# An Antibody Fv Against a RelE/ParE-Family Protein

The target is a plasmid stabilization system protein of the RelE/ParE family, from *Enterocloster asparagiformis*.

Target sequence: MFKLDYAPRAMDDLARMKDFITSRHGADVAQKSLRRITTSARRLERFPEEGPSLAGLINISTDYRYLYVRPNYLFYRIEGNCVKIVRVLNEKQDIYNILFGLSTVTDEDPI

Starting antibody Fv, heavy and light chains, each numbered sequentially from its first residue: VH: EVQLQQSGPELEKPGASVKISCKASGYTITSYFMNWVKQSNGKSLEWIGNIIPSLGSISYNQKFKGRATLTVDKSSSTAYMQLKSLTSEDSAVYYCARQQVLPPKMDYWGQGTTLTVSS VL: DIQMTQSPASLSASVGETVTITCRASKNVYNALAWYQQKQGKSPQLLVYNAANLAEGVPSRFSGSGSGTQFSLKINSLQPEDFGSYYCQHYVNRLITFGGGTKLEIK

The predicted pose of the binder on its target:
Amino acid sequence: MFKLDYAPRAMDDLARMKDFITSRHGADVAQKSLRRITTSARRLERFPEEGPSLAGLINISTDYRYLYVRPNYLFYRIEGNCVKIVRVLNEKQDIYNILFGLSTVTDEDPI
Amino acid sequence: EVQLQQSGPELEKPGASVKISCKASGYTITSYFMNWVKQSNGKSLEWIGNIIPSLGSISYNQKFKGRATLTVDKSSSTAYMQLKSLTSEDSAVYYCARQQVLPPKMDYWGQGTTLTVSS
Amino acid sequence: DIQMTQSPASLSASVGETVTITCRASKNVYNALAWYQQKQGKSPQLLVYNAANLAEGVPSRFSGSGSGTQFSLKINSLQPEDFGSYYCQHYVNRLITFGGGTKLEIK
């Protein structure tokens, strides 16, 4: 079985998500949402290649994989015998800018 | 409102080249994939390739690699698909379609451009 | 390469019936599968993405299901505007392949 580890930024992502959901829908809903994400992540201990490769969607050199836990994405990489959760991001965020510093939806979109 | 407006019908001879345009409005063209899709006989859909300039990504279906060229002019918000060495089998309707990067959904399509290659 | 086998190729049904269209991938496509509707003389329109998520404005009588290599589109209580062609499509390995299509005709 692989060791599951959360990067500091992934922990921050979860904390922000918990606070956001709690303020809008209450603590019980927030807990359920977090459990869906952590349950999905725990499957990676046995099936680390369950998530598709992010490089399979775009032509960027990356070893990231992802799981879709609607409406959020869980991004991770496999490092030896460890699965490292890198980020947990909402599908509406500027994911590629957050992950790689690339702008796919800029604040000021010139034409 | 997102809109994709394609150039008008094309009539070409075998061996020629054609360049079809797709003008985007209502969003930033460089931040989404632009896909090109061929529809033959009003039925079969074939993916030609896609481009997203902000990620430096261009991918082609192997069937069209070497014959199709995808470009985007950011200043005019227009995507282009050039197809060279035309044959009668290239006669079809060609669509541009915007695709979000994640989730990867092709949510807006152009109206289509009819290409006729006379033998 | 991942091939998409869509069935049936054509289907006749009456208004009010429920129909199911299937799509099989030759290799694992996870949930990276979309469904499109194309009405006569129009561009394709997105119905479903990520196997089961309805696109904006799509009626709830449509539903997608499946994962891995086997997928279905179900249309409950057919309406007159649902007749047309339907296509599945995968998007893995920087490649996109469409199924052969299903023409849904009024009986």
């Amino acid at each position: 079985m692989f060791k599951l580890d959360y990067a500091p930024r992934a922990m921050d992502d979860l904390a922000r998500m918990k606070d956001f959901i709690t303020s809008r829908h209450g603590a019980d809903v927030a807990q359920k949402s977090l459990r869906r994400i952590t349950t999905s992540a725990r499957r990676l201990e046995r099936f680390p290649e369950e998530g598709p490769s992010l490089a399979g969607l775009i032509n960027i050199s990356t070893d990231y994989r992802y799981l879709y836990v609607r409406p959020n994405y869980l991004f991770y990489r496999i490092e030896g015998n460890c699965v490292k959760i890198v980020r947990v991001l909402n599908e509406k965020q500027d994911i590629y800018n957050i992950l790689f510093g690339l702008s796919t939806v800029t604040d000021e979109d010139p034409i | 409102e997102v809109q994709l407006q394609q150039s008008g019908p094309e009539l070409e001879k075998p061996g020629a080249s054609v360049k079809i345009s797709c003008k985007a409005s209502g969003y930033t063209i460089t931040s989404y994939f632009m896909n090109w899709v061929k529809q033959s006989n009003g039925k079969s859909l074939e993916w030609i390739g896609n481009i997203i300039p902000s990620l430096g990504s261009i991918s082609y279906n192997q069937k069209f690699k070497g014959r199709a060229t995808l470009t985007v002019d950011k200043s005019s918000s227009t995507a282009y698909m050039q197809l060279k060495s035309l044959t009668s089998e290239d006669s079809a309707v060609y669509y541009c379609a915007r695709q979000q990067v994640l989730p990867p959904k092709m949510d807006y399509w152009g109206q289509g451009t009819t290409l006729t290659v006379s033998s | 390469d991942i091939q998409m086998t869509q069935s049936p190729a054509s289907l006749s049904a009456s208004v009010g019936e429920t129909v199911t269209i299937t799509c099989r991938a030759s290799k694992n496509v996870y949930n990276a599968l979309a469904w499109y509707q194309q009405k006569q003389g129009k561009s394709p329109q997105l119905l479903v993405y990520n196997a089961a998520n309805l696109a904006e404005g799509v009626p709830s009588r449509f539903s997608g299901s499946g994962s891995g290599t086997q997928f279905s589109l179900k249309i409950n209580s057919l309406q007159p505007e649902d007749f047309g062609s339907y296509y599945c499509q995968h998007y893995v390995n920087r490649l996109i392949t469409f199924g052969g299509g299903t023409k849904l005709e009024i009986k």

The structures and outcomes below are all computed, not measured: plausible predictions from a structural model that no experiment has checked.

## CDR-H1 and the tip of CDR-H2

Round 1 makes one replacement in CDR-H1, heavy S31W. Should the binder carry S31W, its affinity for the target is predicted to fall far below that of the starting design. Heavy S31 is a small polar residue at the edge of the interface, with only a glancing contact to target T104. The model cannot place W31 reliably, so there are no new contacts to read, and they do not explain the size of the drop. S31 stays.

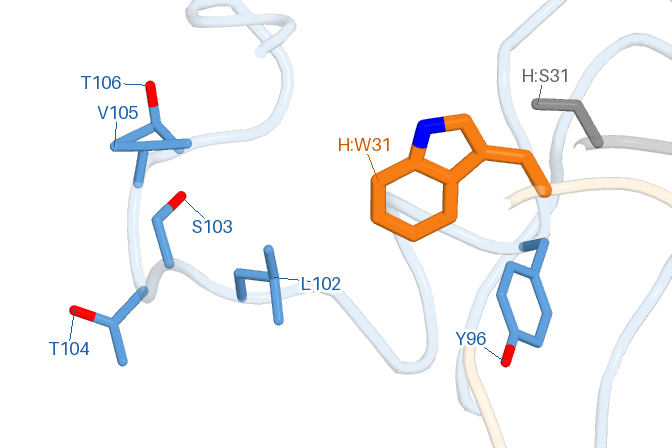
Close-up of heavy S31W with target residues Y96, L102, S103, T104, V105 and T106; the old side chain is gray, the new one orange and the target's residues blue. Throughout, dashed lines are the polar contacts of just the one model drawn; the text goes by what most predictions agree on, which may be fewer bonds.

Round 2 moves to CDR-H2 with heavy P53A. In simulations of the complex with the target, the P53A variant is predicted to bind about as favorably as the best design so far. Neither P53 nor A53 keeps a lasting contact with the target. A side chain that touches nothing has little to lose when it is trimmed, which probably accounts for the result. The replacement is not carried forward.

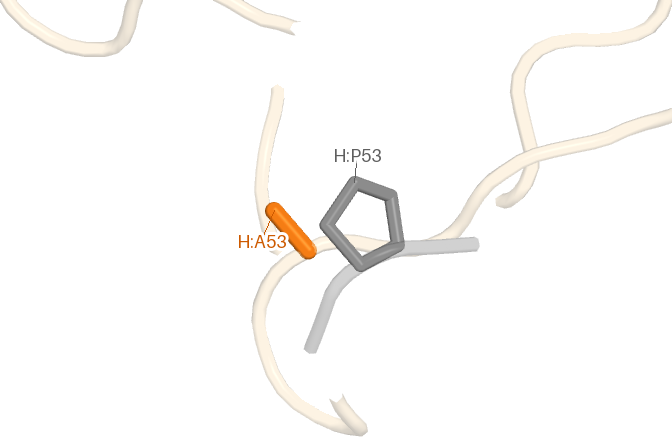
Close-up of heavy P53A; no target residue is close enough to be drawn.

## CDR-L2 at light position 53

Round 3 pairs two replacements: heavy Y32S in CDR-H1 and light N53D in CDR-L2. If both are introduced, the predicted verdict for binding is impairment. Heavy Y32 has no lasting target contact to begin with. Light N53 does: it hydrogen-bonds to target Y68 and lies against Y68 and R70. Neither new side chain has a trustworthy position in the model. An acid near R70 might look attractive on charge alone, but the contacts do not show such a pairing, nor which replacement does the harm. Both are dropped.

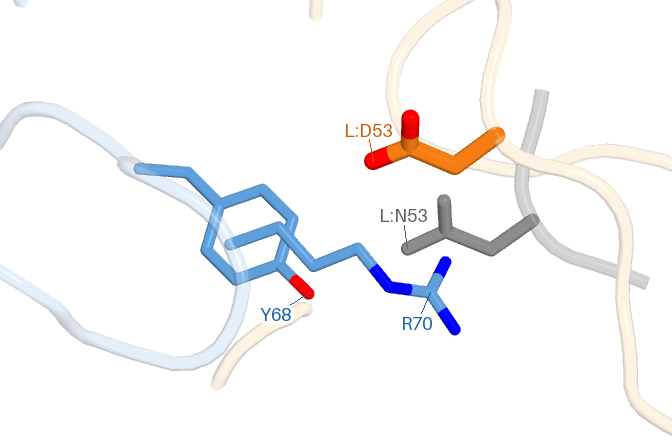
Close-up of light N53D with target residues Y68 and R70.

Round 4 returns to the same light-chain position with a single replacement, N53S. As a variant of the best design so far, N53S is predicted to be a stronger binder of the target. The old asparagine hydrogen-bonds to Y68 and rests on Y68 and R70; the modelled serine hydrogen-bonds to both. A small, neutral, polar side chain seems to suit this polar spot. Light S53 is carried forward.

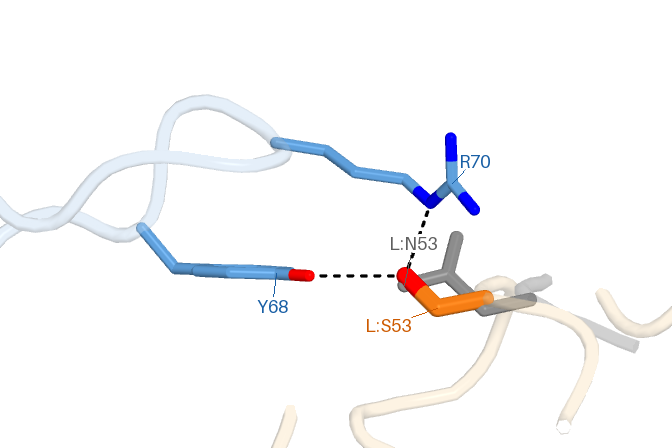
Close-up of light N53S with target residues Y68 and R70.

## CDR-H2, CDR-H3 and the light chain's inner face

Round 5 combines heavy S57Y in CDR-H2 with light Y91W in CDR-L3. For this double variant, the predicted strength of binding shrinks. Heavy S57 both hydrogen-bonds to target N59 and lies against it; Y57 keeps the touch but loses the hydrogen bond. Light W91 still rests on L57, just as Y91 does. The lost polar contact at N59 is a possible cause, though the round does not separate the two replacements. Neither is kept.

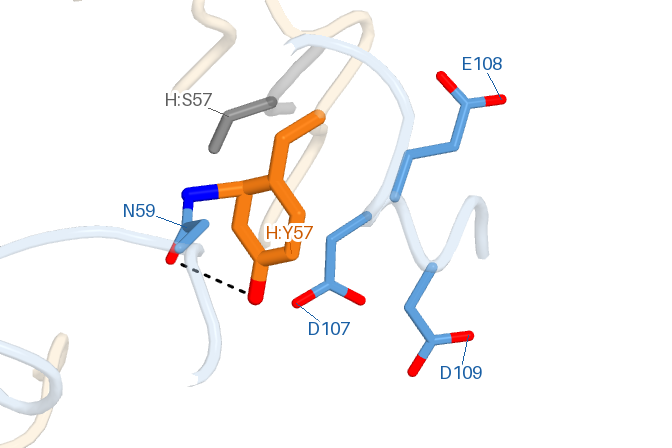
Close-up of heavy S57Y with target residues N59, D107, E108 and D109.

Round 6 changes a light-chain framework residue that reaches the target, with Y49D. The Y49D variant is predicted to leave this binder far less able to bind the target. Y49 hydrogen-bonds to target E91 and lies against it, while D49 makes no lasting contact. The likely reason is charge: an acid facing another acid tends to be repelled, where tyrosine offers a neutral polar group and an aromatic ring. Elsewhere, heavy P103 loses its contact with E91, and light N93 loses its backbone hydrogen bond with G56. Y49 stays.

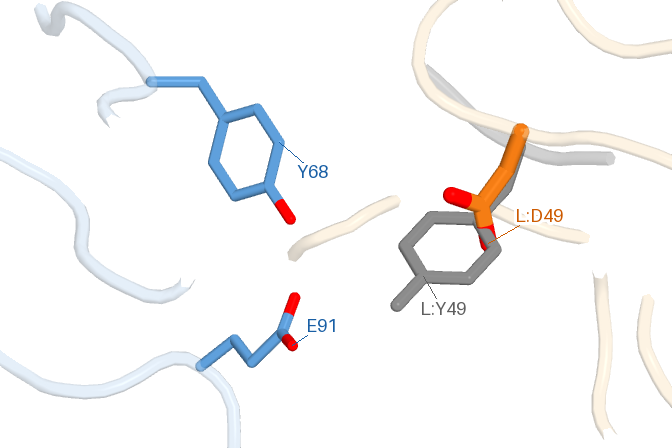
Close-up of light Y49D with target residues Y68 and E91.

Round 7 alters both third loops, with heavy P103Y and light N93E. Should the binder carry the pair, its affinity for the target is predicted to fall by a large margin. Heavy P103 nestles against target Y73 and E91, and light N93 bonds to G56 backbone to backbone. Neither Y103 nor E93 can be placed with confidence, so the contacts neither explain the loss nor divide it between the two. The best design so far keeps P103 and N93.

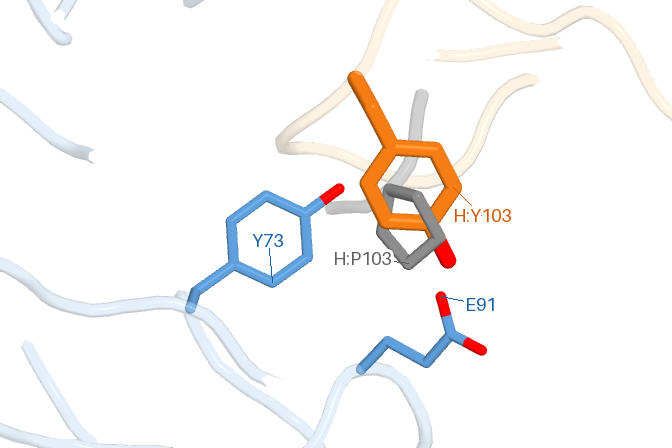
Close-up of heavy P103Y with target residues Y73 and E91.

## CDR-H1 and CDR-H2 beside target D94 and Y96

Round 8 joins heavy S31R in CDR-H1 to light N50L in CDR-L2. In simulations of the complex with the target, this double variant is predicted to bind less favorably than the best design so far. Heavy S31 only grazes target Y96, whereas R31 forms a salt bridge with D94. On the light chain, N50 rests on Y68 and hydrogen-bonds to Y73; L50 keeps the first contact but, having no polar group in its side chain, cannot keep the second. That lost bond may outweigh the new salt bridge, but this round cannot separate the two. Hydrogen bonds from heavy S54 to Y96 and light Y49 to E91 also disappear. Both replacements are set aside.

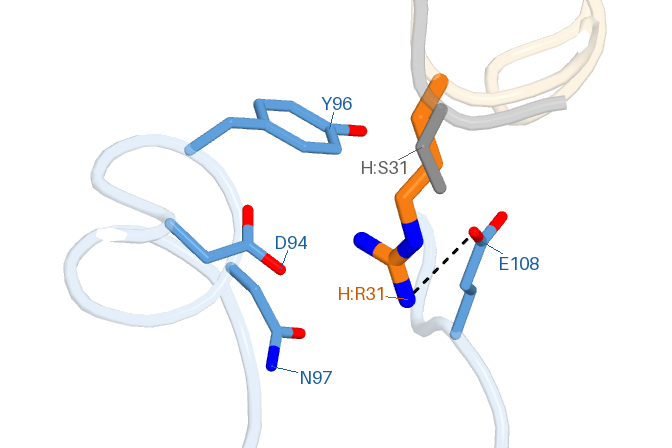
Close-up of heavy S31R with target residues D94, Y96, N97 and E108.

Round 9 makes a single replacement in CDR-H2, heavy I52F. If I52F is introduced, the predicted verdict for binding is improvement. I52 only skims target Y96, while F52 lies firmly against it. The larger aromatic side chain probably makes better use of this aromatic neighbor. There is a price: heavy S54 loses its hydrogen bond to Y96, and heavy L55 its contact with the same residue. The prediction still favors the exchange, and F52 is carried forward.

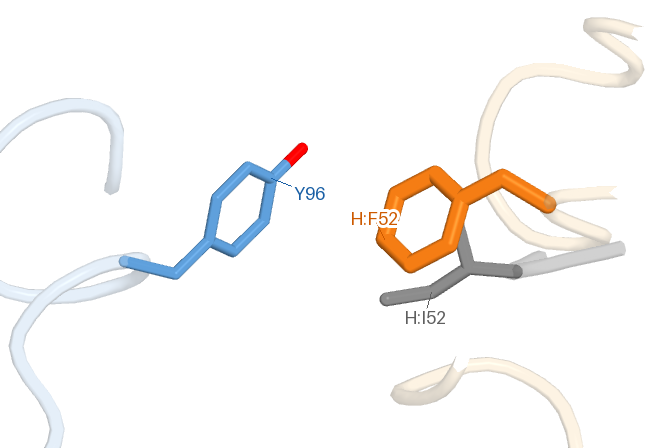
Close-up of heavy I52F with target residue Y96.

Round 10 brings back heavy S31R, now with heavy Q99M in CDR-H3. As a variant of the best design so far, the pair is predicted to be a stronger binder of the target. R31 again forms a salt bridge with D94, a natural match of opposite charges, where S31 has no lasting contact. Position 99 touches nothing steadily before or after. The salt bridge is thus the more visible candidate for the gain, but this round does not isolate it from Q99M. Heavy F52 and L55 now also reach I58, and light Y91 hydrogen-bonds to the backbone of L57. In exchange, heavy S57 leaves N59 and heavy L102 leaves L54. Both replacements are carried forward.

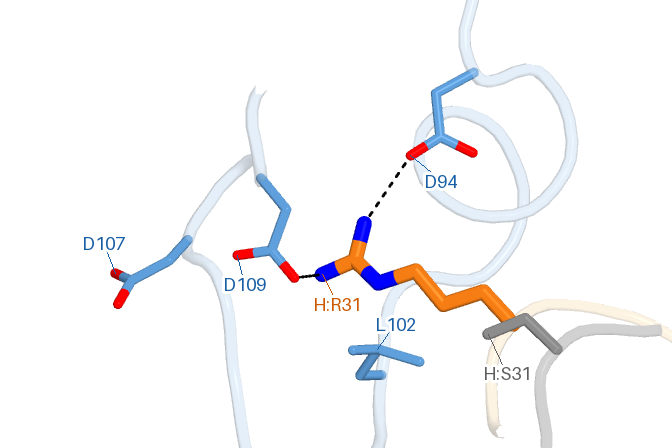
Close-up of heavy S31R with target residues D94, L102, D107 and D109.

## CDR-L2 beside target R70 and E91

Round 11 combines heavy F52L in CDR-H2 with light S53R in CDR-L2. For this variant, the predicted strength of binding shrinks greatly. Heavy F52 lies against I58 and Y96; L52 has only a faint contact with I58. Light S53 gives up its hydrogen bond to Y68, and R53 forms a salt bridge with E91 while crowding R70, another positive charge. Repulsion there is a plausible cost, but this pair cannot show how much belongs to each replacement. The best design so far is unchanged.

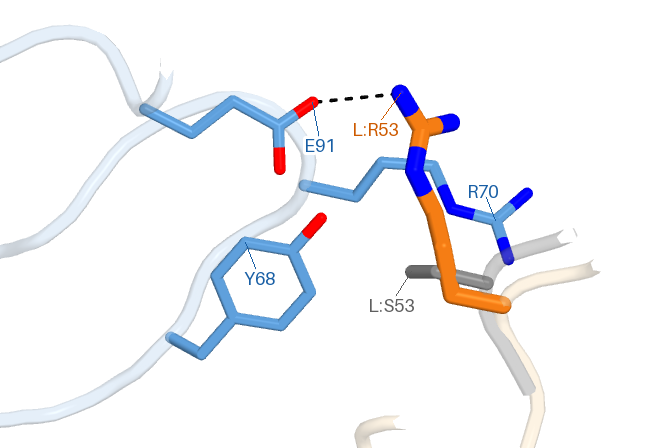
Close-up of light S53R with target residues Y68, R70 and E91.

Round 12 keeps light S53R but pairs it with light N93D in CDR-L3. The double variant is predicted to leave this binder far less able to bind the target. D93 preserves the backbone hydrogen bond with G56, so that link is not what is lost. R53 again pairs with E91 and sits close to R70, without the bond to Y68. Heavy F52 and L55 also lose their contacts with I58. Neither replacement is kept.

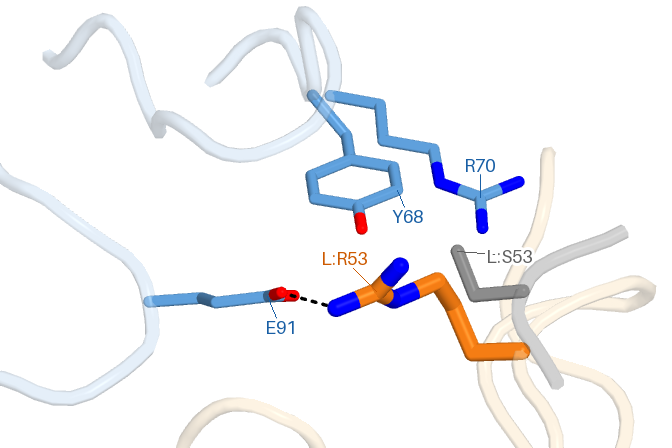
Close-up of light S53R with target residues Y68, R70 and E91.

Round 13 tests light S53R alone. Should the binder carry S53R, its affinity for the target is predicted to fall sharply. This time R53 keeps the hydrogen bond to Y68 and gains the salt bridge with E91, yet the predicted outcome is still poor. It remains close to the like-charged R70, and light Y49 loses its contacts with E91. Those two costs may well exceed the gain. The round also shows that S53R is damaging by itself in this model. S53 stays.

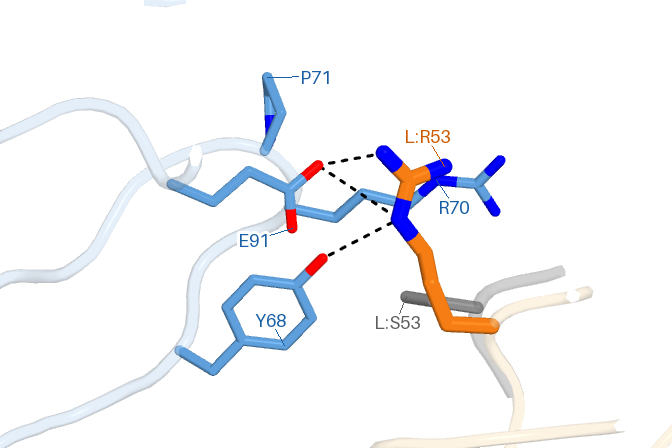
Close-up of light S53R with target residues Y68, R70, P71 and E91.

Round 14 adds light L95V, in CDR-L3, to light S53R. In simulations of the complex with the target, this pair is predicted to bind far less favorably than the best design so far. Position 95 has no lasting target contact as leucine or as valine. R53 repeats its crowding of R70, and Y49 again loses E91. S53R alone could account for the result, leaving the effect of L95V unknown. Both are dropped.

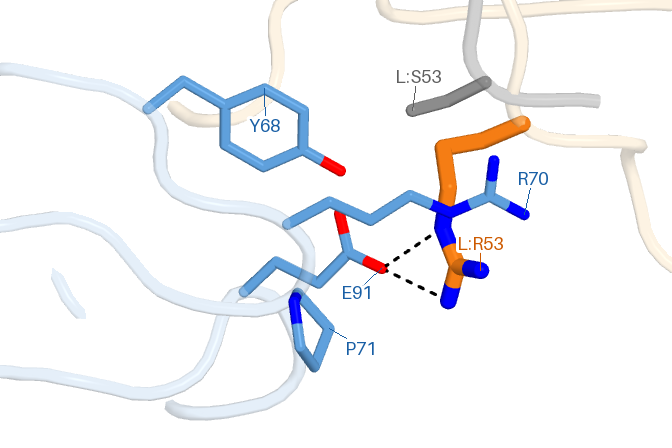
Close-up of light S53R with target residues Y68, R70, P71 and E91.

Round 15 sets light A52D next to light S53R. If both are introduced, the predicted verdict for binding is severe impairment. A52 touches nothing steadily, while D52 forms a salt bridge with R70. R53 holds on to Y68 and pairs with E91, but still lies near R70. The added acid apparently does not offset the burden of R53. Heavy F52 and L55 also lose I58, and heavy P103 loses E91. Neither replacement is carried forward.

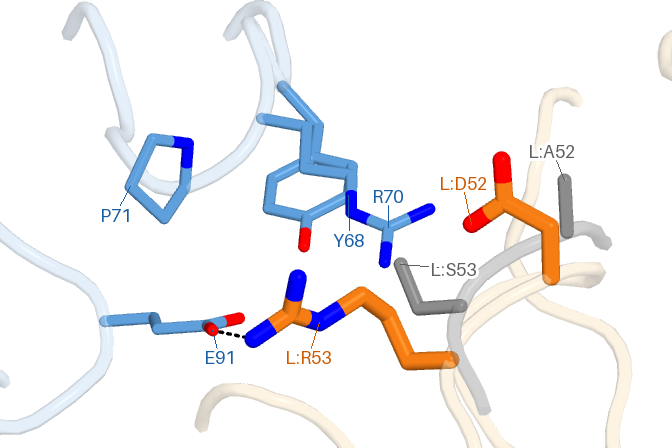
Close-up of light S53R and light A52D with target residues Y68, R70, P71 and E91.

## CDR-H1 at heavy positions 31 and 33

Round 16 changes two CDR-H1 residues together, heavy R31N and heavy F33P. As a variant of the best design so far, the pair is predicted to be a far weaker binder of the target. R31 holds a salt bridge with D94; the uncharged N31 cannot, and rests on T104 instead. F33 lies against I58, while P33 has no lasting contact. Losing both a charge pair and an aromatic contact is a reasonable explanation, though the shares are unresolved. The modelled binding pose shifts too, and heavy F52 and L55 come away from I58. R31 and F33 stay.

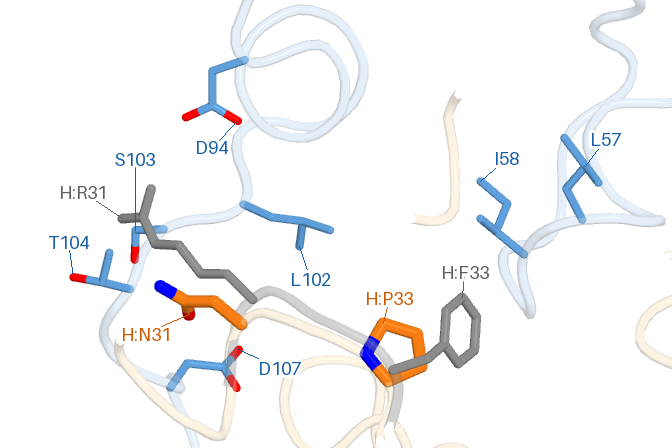
Close-up of heavy R31N and heavy F33P with target residues L57, I58, D94, L102, S103, T104 and D107.

## The overall best design

The overall best is the design from round 10. It carries heavy S31R, I52F and Q99M and light N53S, and is predicted to bind far better than the starting design.

Best design, heavy and light chains: VH: EVQLQQSGPELEKPGASVKISCKASGYTITRYFMNWVKQSNGKSLEWIGNIFPSLGSISYNQKFKGRATLTVDKSSSTAYMQLKSLTSEDSAVYYCARMQVLPPKMDYWGQGTTLTVSS VL: DIQMTQSPASLSASVGETVTITCRASKNVYNALAWYQQKQGKSPQLLVYNAASLAEGVPSRFSGSGSGTQFSLKINSLQPEDFGSYYCQHYVNRLITFGGGTKLEIK

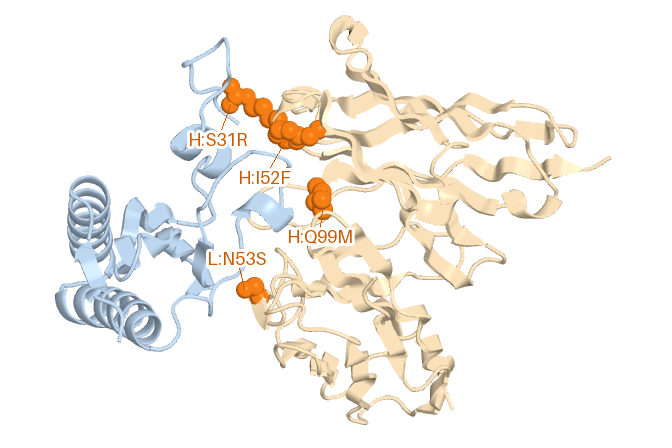
The whole final complex, with the target pale blue, the binder pale orange, and the side chains that differ from the start shown as orange spheres.

## What this target wants from a binder

The predictions favor a greasy, partly aromatic heavy-chain surface. Heavy F33, F52, L55 and V101 gather around target I58, with F52 also meeting Y96 and L55 meeting I60. Heavy L102 lies among L57, Y73, F75 and I95. Of these, only positions 33 and 52 are varied here. Phenylalanine at 52 is supported by a replacement tested alone; the case for F33 rests on a paired one.

At heavy 31, beside D94, a positive side chain looks favorable in the right setting. Arginine appears in both a weaker and a stronger pair, so the support is real but not isolated. Tryptophan there is predicted to be costly.

The light chain asks for neutral, polar contacts. At position 53, near Y68 and R70, the predictions favor small serine and warn strongly against arginine, even when it finds E91. Aspartate there also looks doubtful, though it is tested only in a pair. At position 49, tyrosine suits E91 and an acid does not. N50 is best left able to hydrogen-bond to Y73, a lesson that is again tentative. Light N93 and R94 hold G56 through their backbones, so that stretch of loop deserves caution.

Above all, check the charges already present on the target before adding a new one: the predictions suggest that a salt bridge with one residue may not repay crowding a like charge next door.